Designing a minibinder against a bacterial DUF6165 family protein

Our target is a bacterial DUF6165 family protein, with this sequence: MTDTILVPVSAGELIDKITILNIKQAQIADDAKLANIRYELAELEKVRARLIDSVGDAYAQIPALEQELTDVNLKLWNAEDAIRDLERDGNFGSAFVDVARSIYRLNDGRASAKRKINLALGSSIVEEKGYAQY

We start from this 72-residue minibinder: GSSSMSEEEEERREEMIAIFPKILEQMLRRRFGDPENAEEEAKNIIRALARSAKDPDELARRFVRVMDALRN

The site is mostly helical. The target's Phe92, Phe96, Ala100, Ile103 and Tyr104 form a hydrophobic patch, flanked by its charged Glu80, Asp81, Arg84, Glu87, Arg101 and Arg110. The binder lays its first and third helices against this surface. Every structure and binding change here comes from computational prediction rather than measurement.

Each variant mutates the running best binder, initially the starting design, and is compared with it. Mutations carry forward only where we say so.

We begin with Ala60 to Leu and Val64 to Ser, and predicted affinity falls sharply. Both sit on the third helix, where Ala60 rests against target Phe92 and Phe96, and Val64 against target Arg84, Glu87 and Phe96. The variant has no reliable bound arrangement. Leucine may crowd the rings and serine may give up hydrophobic contact, but we cannot separate the two effects.

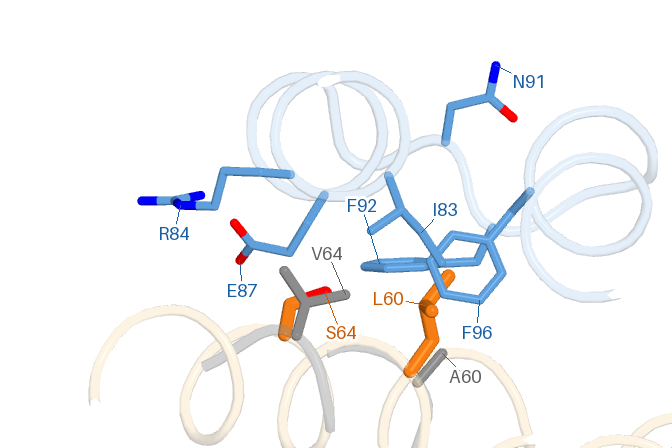
Ala60 to Leu and Val64 to Ser, with old side chains gray, new ones orange, and target residues including Glu87, Phe92 and Phe96 blue. The close-ups each come from a single predicted structure, whose polar contacts are dashed; the discussion ignores those that don't recur across predictions.

With Phe20 to Trp and Arg71 to Gln, the modelled interaction gets much weaker. Phe20, on the first helix, lies against target Phe96. Arg71, in the binder's tail, hydrogen-bonds to the backbone of target Trp77 and forms a salt bridge with target Asp81. The variant cannot be placed with confidence, and either the larger ring or the missing charge could be responsible.

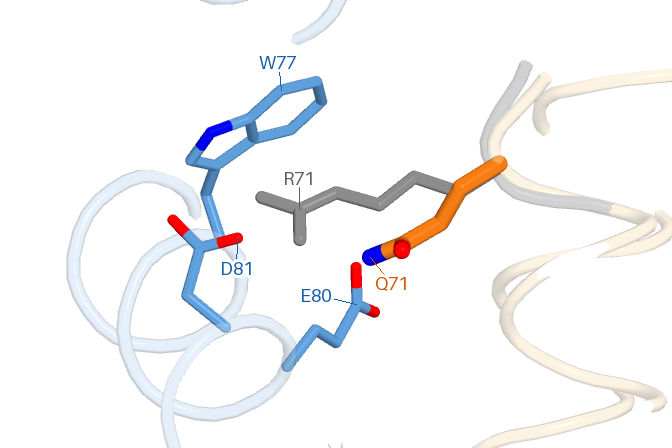
Arg71 to Gln, with target Trp77, Glu80 and Asp81.

Next come Arg30 to His and Pro35 to Tyr, and predicted affinity rises. On the first helix, Arg30 touches target Ile20 and pairs with target Glu80. Histidine instead leans on target Arg110 and hydrogen-bonds to it, plausibly because a neutral ring suits that positive neighbour. The binder's Arg71 takes over the bridge to target Glu80. Loop position 35 makes no lasting contact before or after, though an indirect contribution is possible. Both mutations enter the running best.

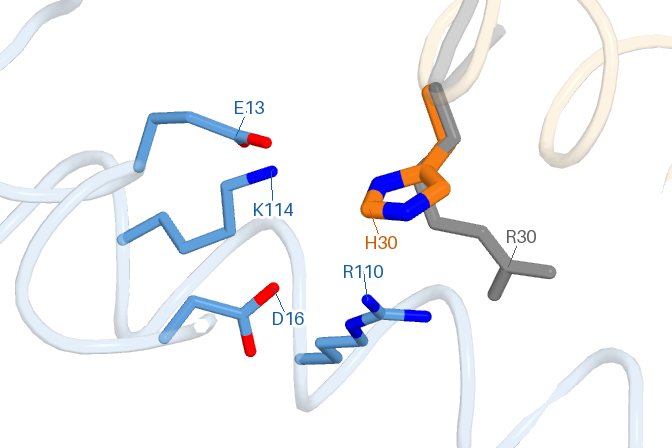
Arg30 to His, with target Glu13, Asp16, Arg110 and Lys114.

Changing Arg61 to Met makes predicted affinity fall steeply. This third-helix arginine forms a salt bridge with target Glu87 while lying against target Phe92. Methionine is long but uncharged, and the variant finds no convincing placement, which suggests that the charge pair matters.

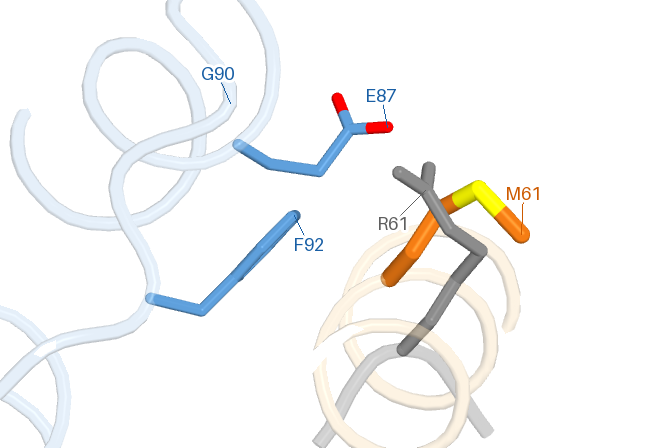
Arg61 to Met, with target Glu87, Gly90 and Phe92.

Glu15 to Ile with Val64 to Tyr leaves predicted affinity about the same. Glu15, on the first helix, touches target Val97 and pairs with target Arg101, whereas isoleucine only grazes them. Tyrosine keeps valine's contacts with target Glu87 and Phe96 and adds target Ile83 and Arg84. Elsewhere, binder Ile23 loses target Ile103, binder Asp68 loses its bridge to target Arg84, and binder Arg71 no longer sits near that positive charge. Gains and losses may cancel.

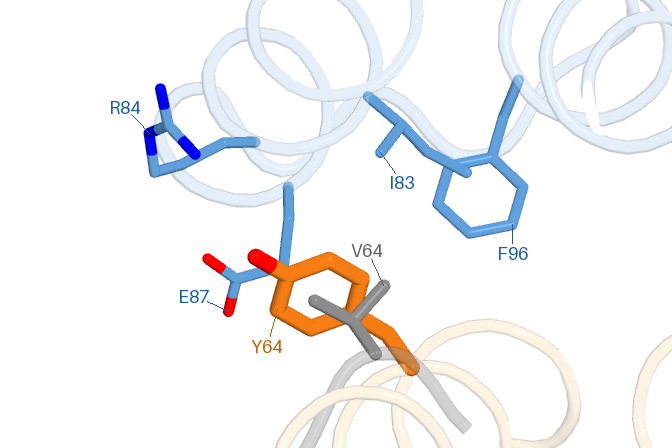
Val64 to Tyr, with target Ile83, Arg84, Glu87 and Phe96.

When we combine Val64 to Lys and Arg71 to Tyr, the modelled interaction becomes far weaker. No dependable complex emerges, so we reason from the old contacts. Lysine would bring a charge beside the hydrophobic target Phe96, and tyrosine cannot keep arginine's salt bridge to target Glu80. Either could be costly.

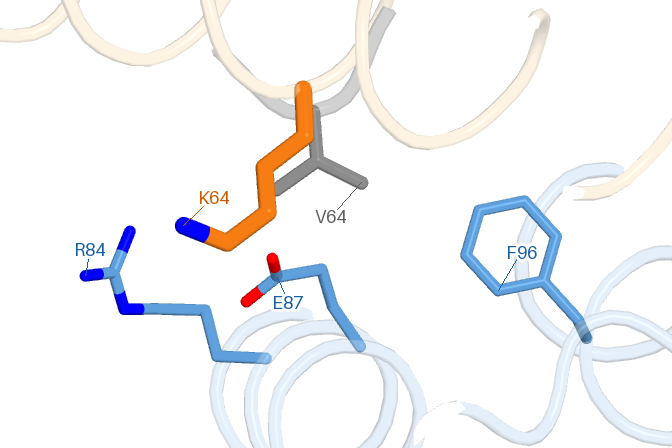
Val64 to Lys, with target Arg84, Glu87 and Phe96.

Ala60 to Val and Val64 to Leu bring a large fall in predicted affinity. The original residues both touch target Phe96, and Ala60 also meets target Phe92. The replacements stay hydrophobic, yet the binder's position becomes uncertain, so size or shape is the likelier problem.

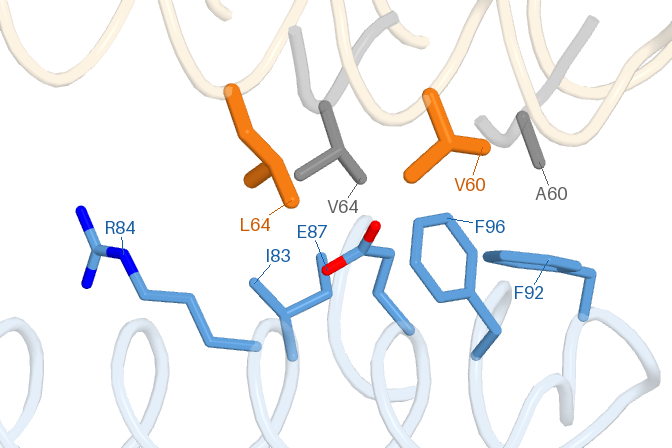
Ala60 to Val and Val64 to Leu, with target Ile83, Glu87, Phe92 and Phe96.

For Ile19 to Thr with Asp57 to Leu, the modelled interaction weakens greatly. Ile19, on the first helix, covers target Ala100 and Arg101, while Asp57, on the third, touches target Phe92. A smaller, polar threonine may cover that surface poorly, but without a trustworthy complex or separate variants we cannot assign the loss.

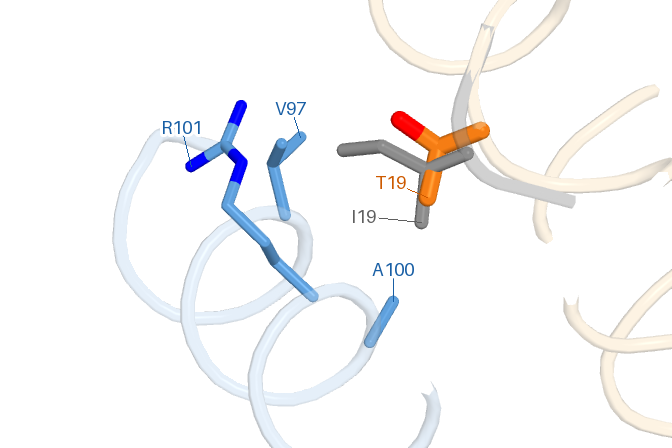
Ile19 to Thr, with target Val97, Ala100 and Arg101.

Now take Ala60 to Trp alone: predicted affinity falls sharply. Alanine's methyl group tucks against target Phe92 and Phe96, and with tryptophan there the binder has no clear docking position. All three variants that enlarge residue 60 share this result, suggesting that the rings leave room only for something small.

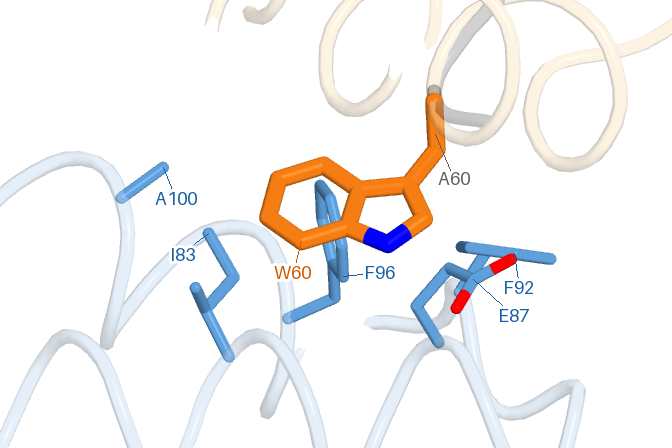
Ala60 to Trp, with target Ile83, Phe92, Phe96 and Ala100.

After Asp34 to Leu, the modelled interaction is essentially unchanged. Neither side chain makes a persistent target contact from this loop, which probably explains why exchanging a charge for a hydrophobic group matters so little.

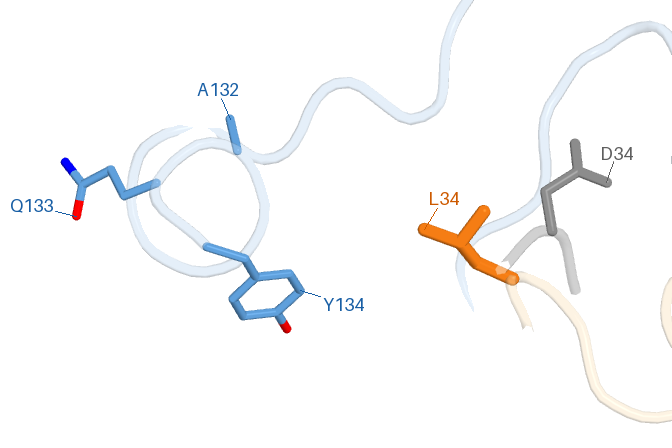
Asp34 to Leu, with target Ala132, Gln133 and Tyr134.

With Arg61 to Leu, predicted affinity falls. Leucine still lies against target Glu87 and Phe92, but the salt bridge is gone. As with methionine, nonpolar contact seems unable to replace the charge pair. The contacts do not explain why leucine costs less.

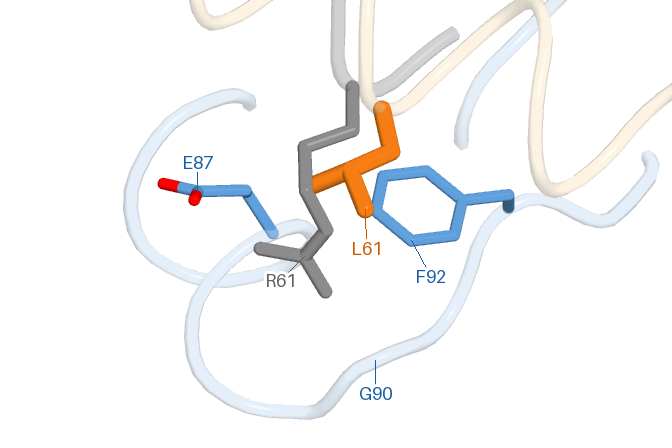
Arg61 to Leu, with target Glu87, Gly90 and Phe92.

Glu15 to Arg and Asp34 to Lys make the modelled interaction much weaker. Residue 15 loses its bridge to target Arg101 and only brushes target Val97, residue 34 still has no stable contact, and the binder shifts on the target. The isoleucine variant lost that bridge without a net cost, so repulsion from target Arg101 may be the added problem, although both charge reversals could contribute.

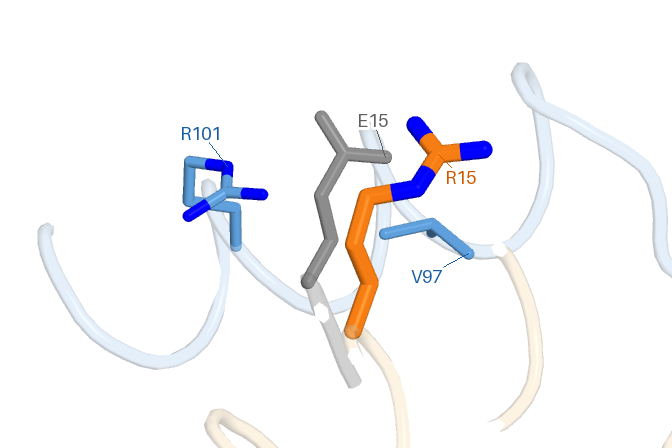
Glu15 to Arg, with target Val97 and Arg101.

Pairing Gln26 to Met with Asp57 to Ala, we see predicted affinity fall. Gln26, on the first helix, hydrogen-bonds to target Asn107 and the backbone of target Tyr104. Methionine merely touches that asparagine, while Ala57 keeps the contact with target Phe92. Binder Arg12 also loses its hydrogen bond to the target Phe92 backbone, and binder Asp34 approaches the like-charged target Glu13. The missing hydrogen bonds are a plausible cause, but neither mutation is tested alone.

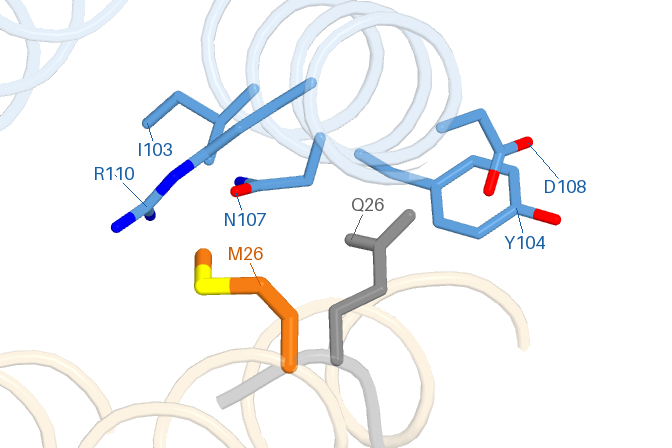
Gln26 to Met, with target Tyr104, Asn107 and Asp108.

Arg12 to Met together with Ile19 to Ala weakens the modelled interaction severely. On the first helix, Arg12 hydrogen-bonds to the target Phe92 backbone and touches target Gly93, and Ile19 covers target Ala100 and Arg101. Methionine cannot donate that bond, and alanine offers less surface. Either loss might explain why no well-defined complex appears.

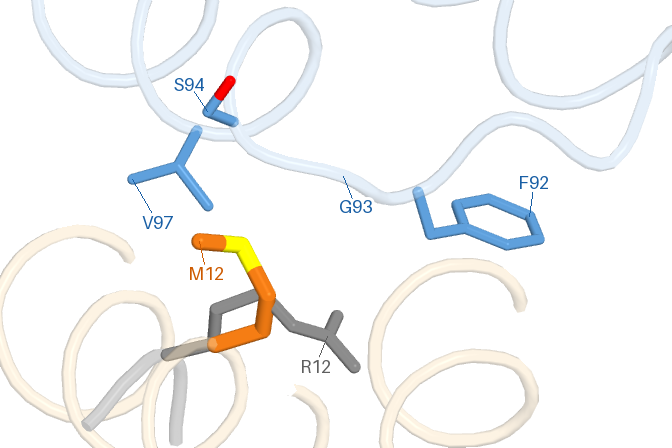
Arg12 to Met, with target Phe92, Gly93, Ser94 and Val97.

With Asn72 to Asp, the modelled interaction gets stronger. At the binder's C-terminus, asparagine has no consistent partner. Aspartate forms a salt bridge with target Arg110, and its backbone hydrogen-bonds to target Lys24. The side chains are similar in size, so the negative charge probably helps secure the tail beside these basic residues. The mutation joins the running best.

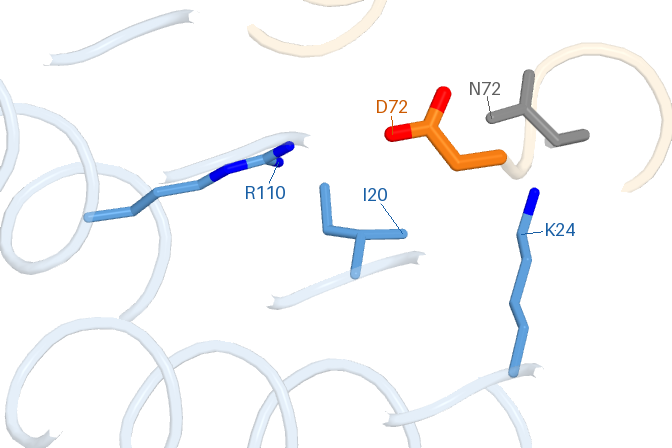
Asn72 to Asp, with target Ile20, Lys24 and Arg110.

On changing Met16 to Phe and Met27 to Lys, predicted affinity rises substantially. Both lie on the first helix. Met16 only skims target Phe92, whereas phenylalanine settles against target Phe96. Met27 has no regular partner, whereas lysine pairs with target Glu80, despite lying near the positive target Arg110. Binder Val64 gains contact with target Ile83, while binder Ile19 and Ile23 lose target Arg101 and Ile103, respectively. Aromatic packing and the new bridge may both help, and both mutations are kept.

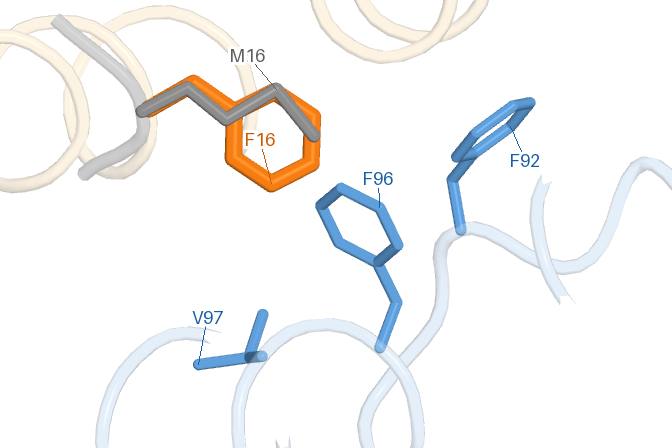
Met16 to Phe, with target Phe92, Phe96 and Val97.

The best design overall carries Met16 to Phe, Met27 to Lys, Arg30 to His, Pro35 to Tyr and Asn72 to Asp. Its interface is confidently modelled, and its predicted affinity is far above the starting design's. Its sequence is: GSSSMSEEEEERREEFIAIFPKILEQKLRHRFGDYENAEEEAKNIIRALARSAKDPDELARRFVRVMDALRD

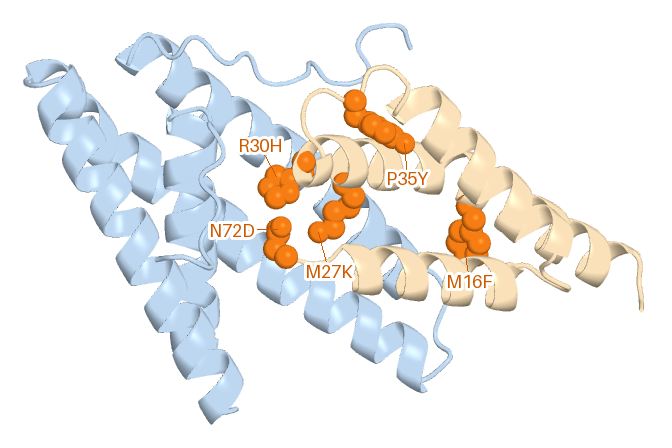
The final complex, with the target pale blue, the binder pale orange and the side chains that differ from the start as orange spheres.

So what does this target want? The predictions favor a closely fitted hydrophobic centre, with binder Phe16, Phe20 and Val64 against target Phe96 and a small Ala60 against target Phe92 and Phe96. Binder position 64 also accepts tyrosine in one combination.

Around that centre, they favor matched charges: binder Arg61 for target Glu87, binder Lys27 and Arg71 for target Glu80, and binder Asp72 for target Arg110. The best design also keeps hydrogen-bonding side chains at binder positions 12, 26 and 30. The evidence is clearest for Ala60, Arg61 and Asp72, where single mutations isolate the effect.

The predictions argue against enlarging binder residue 60 or making residue 61 hydrophobic. More tentatively, they discourage shrinking the binder's Ile19, removing its Arg71 charge, or placing a positive side chain at position 15, opposite target Arg101.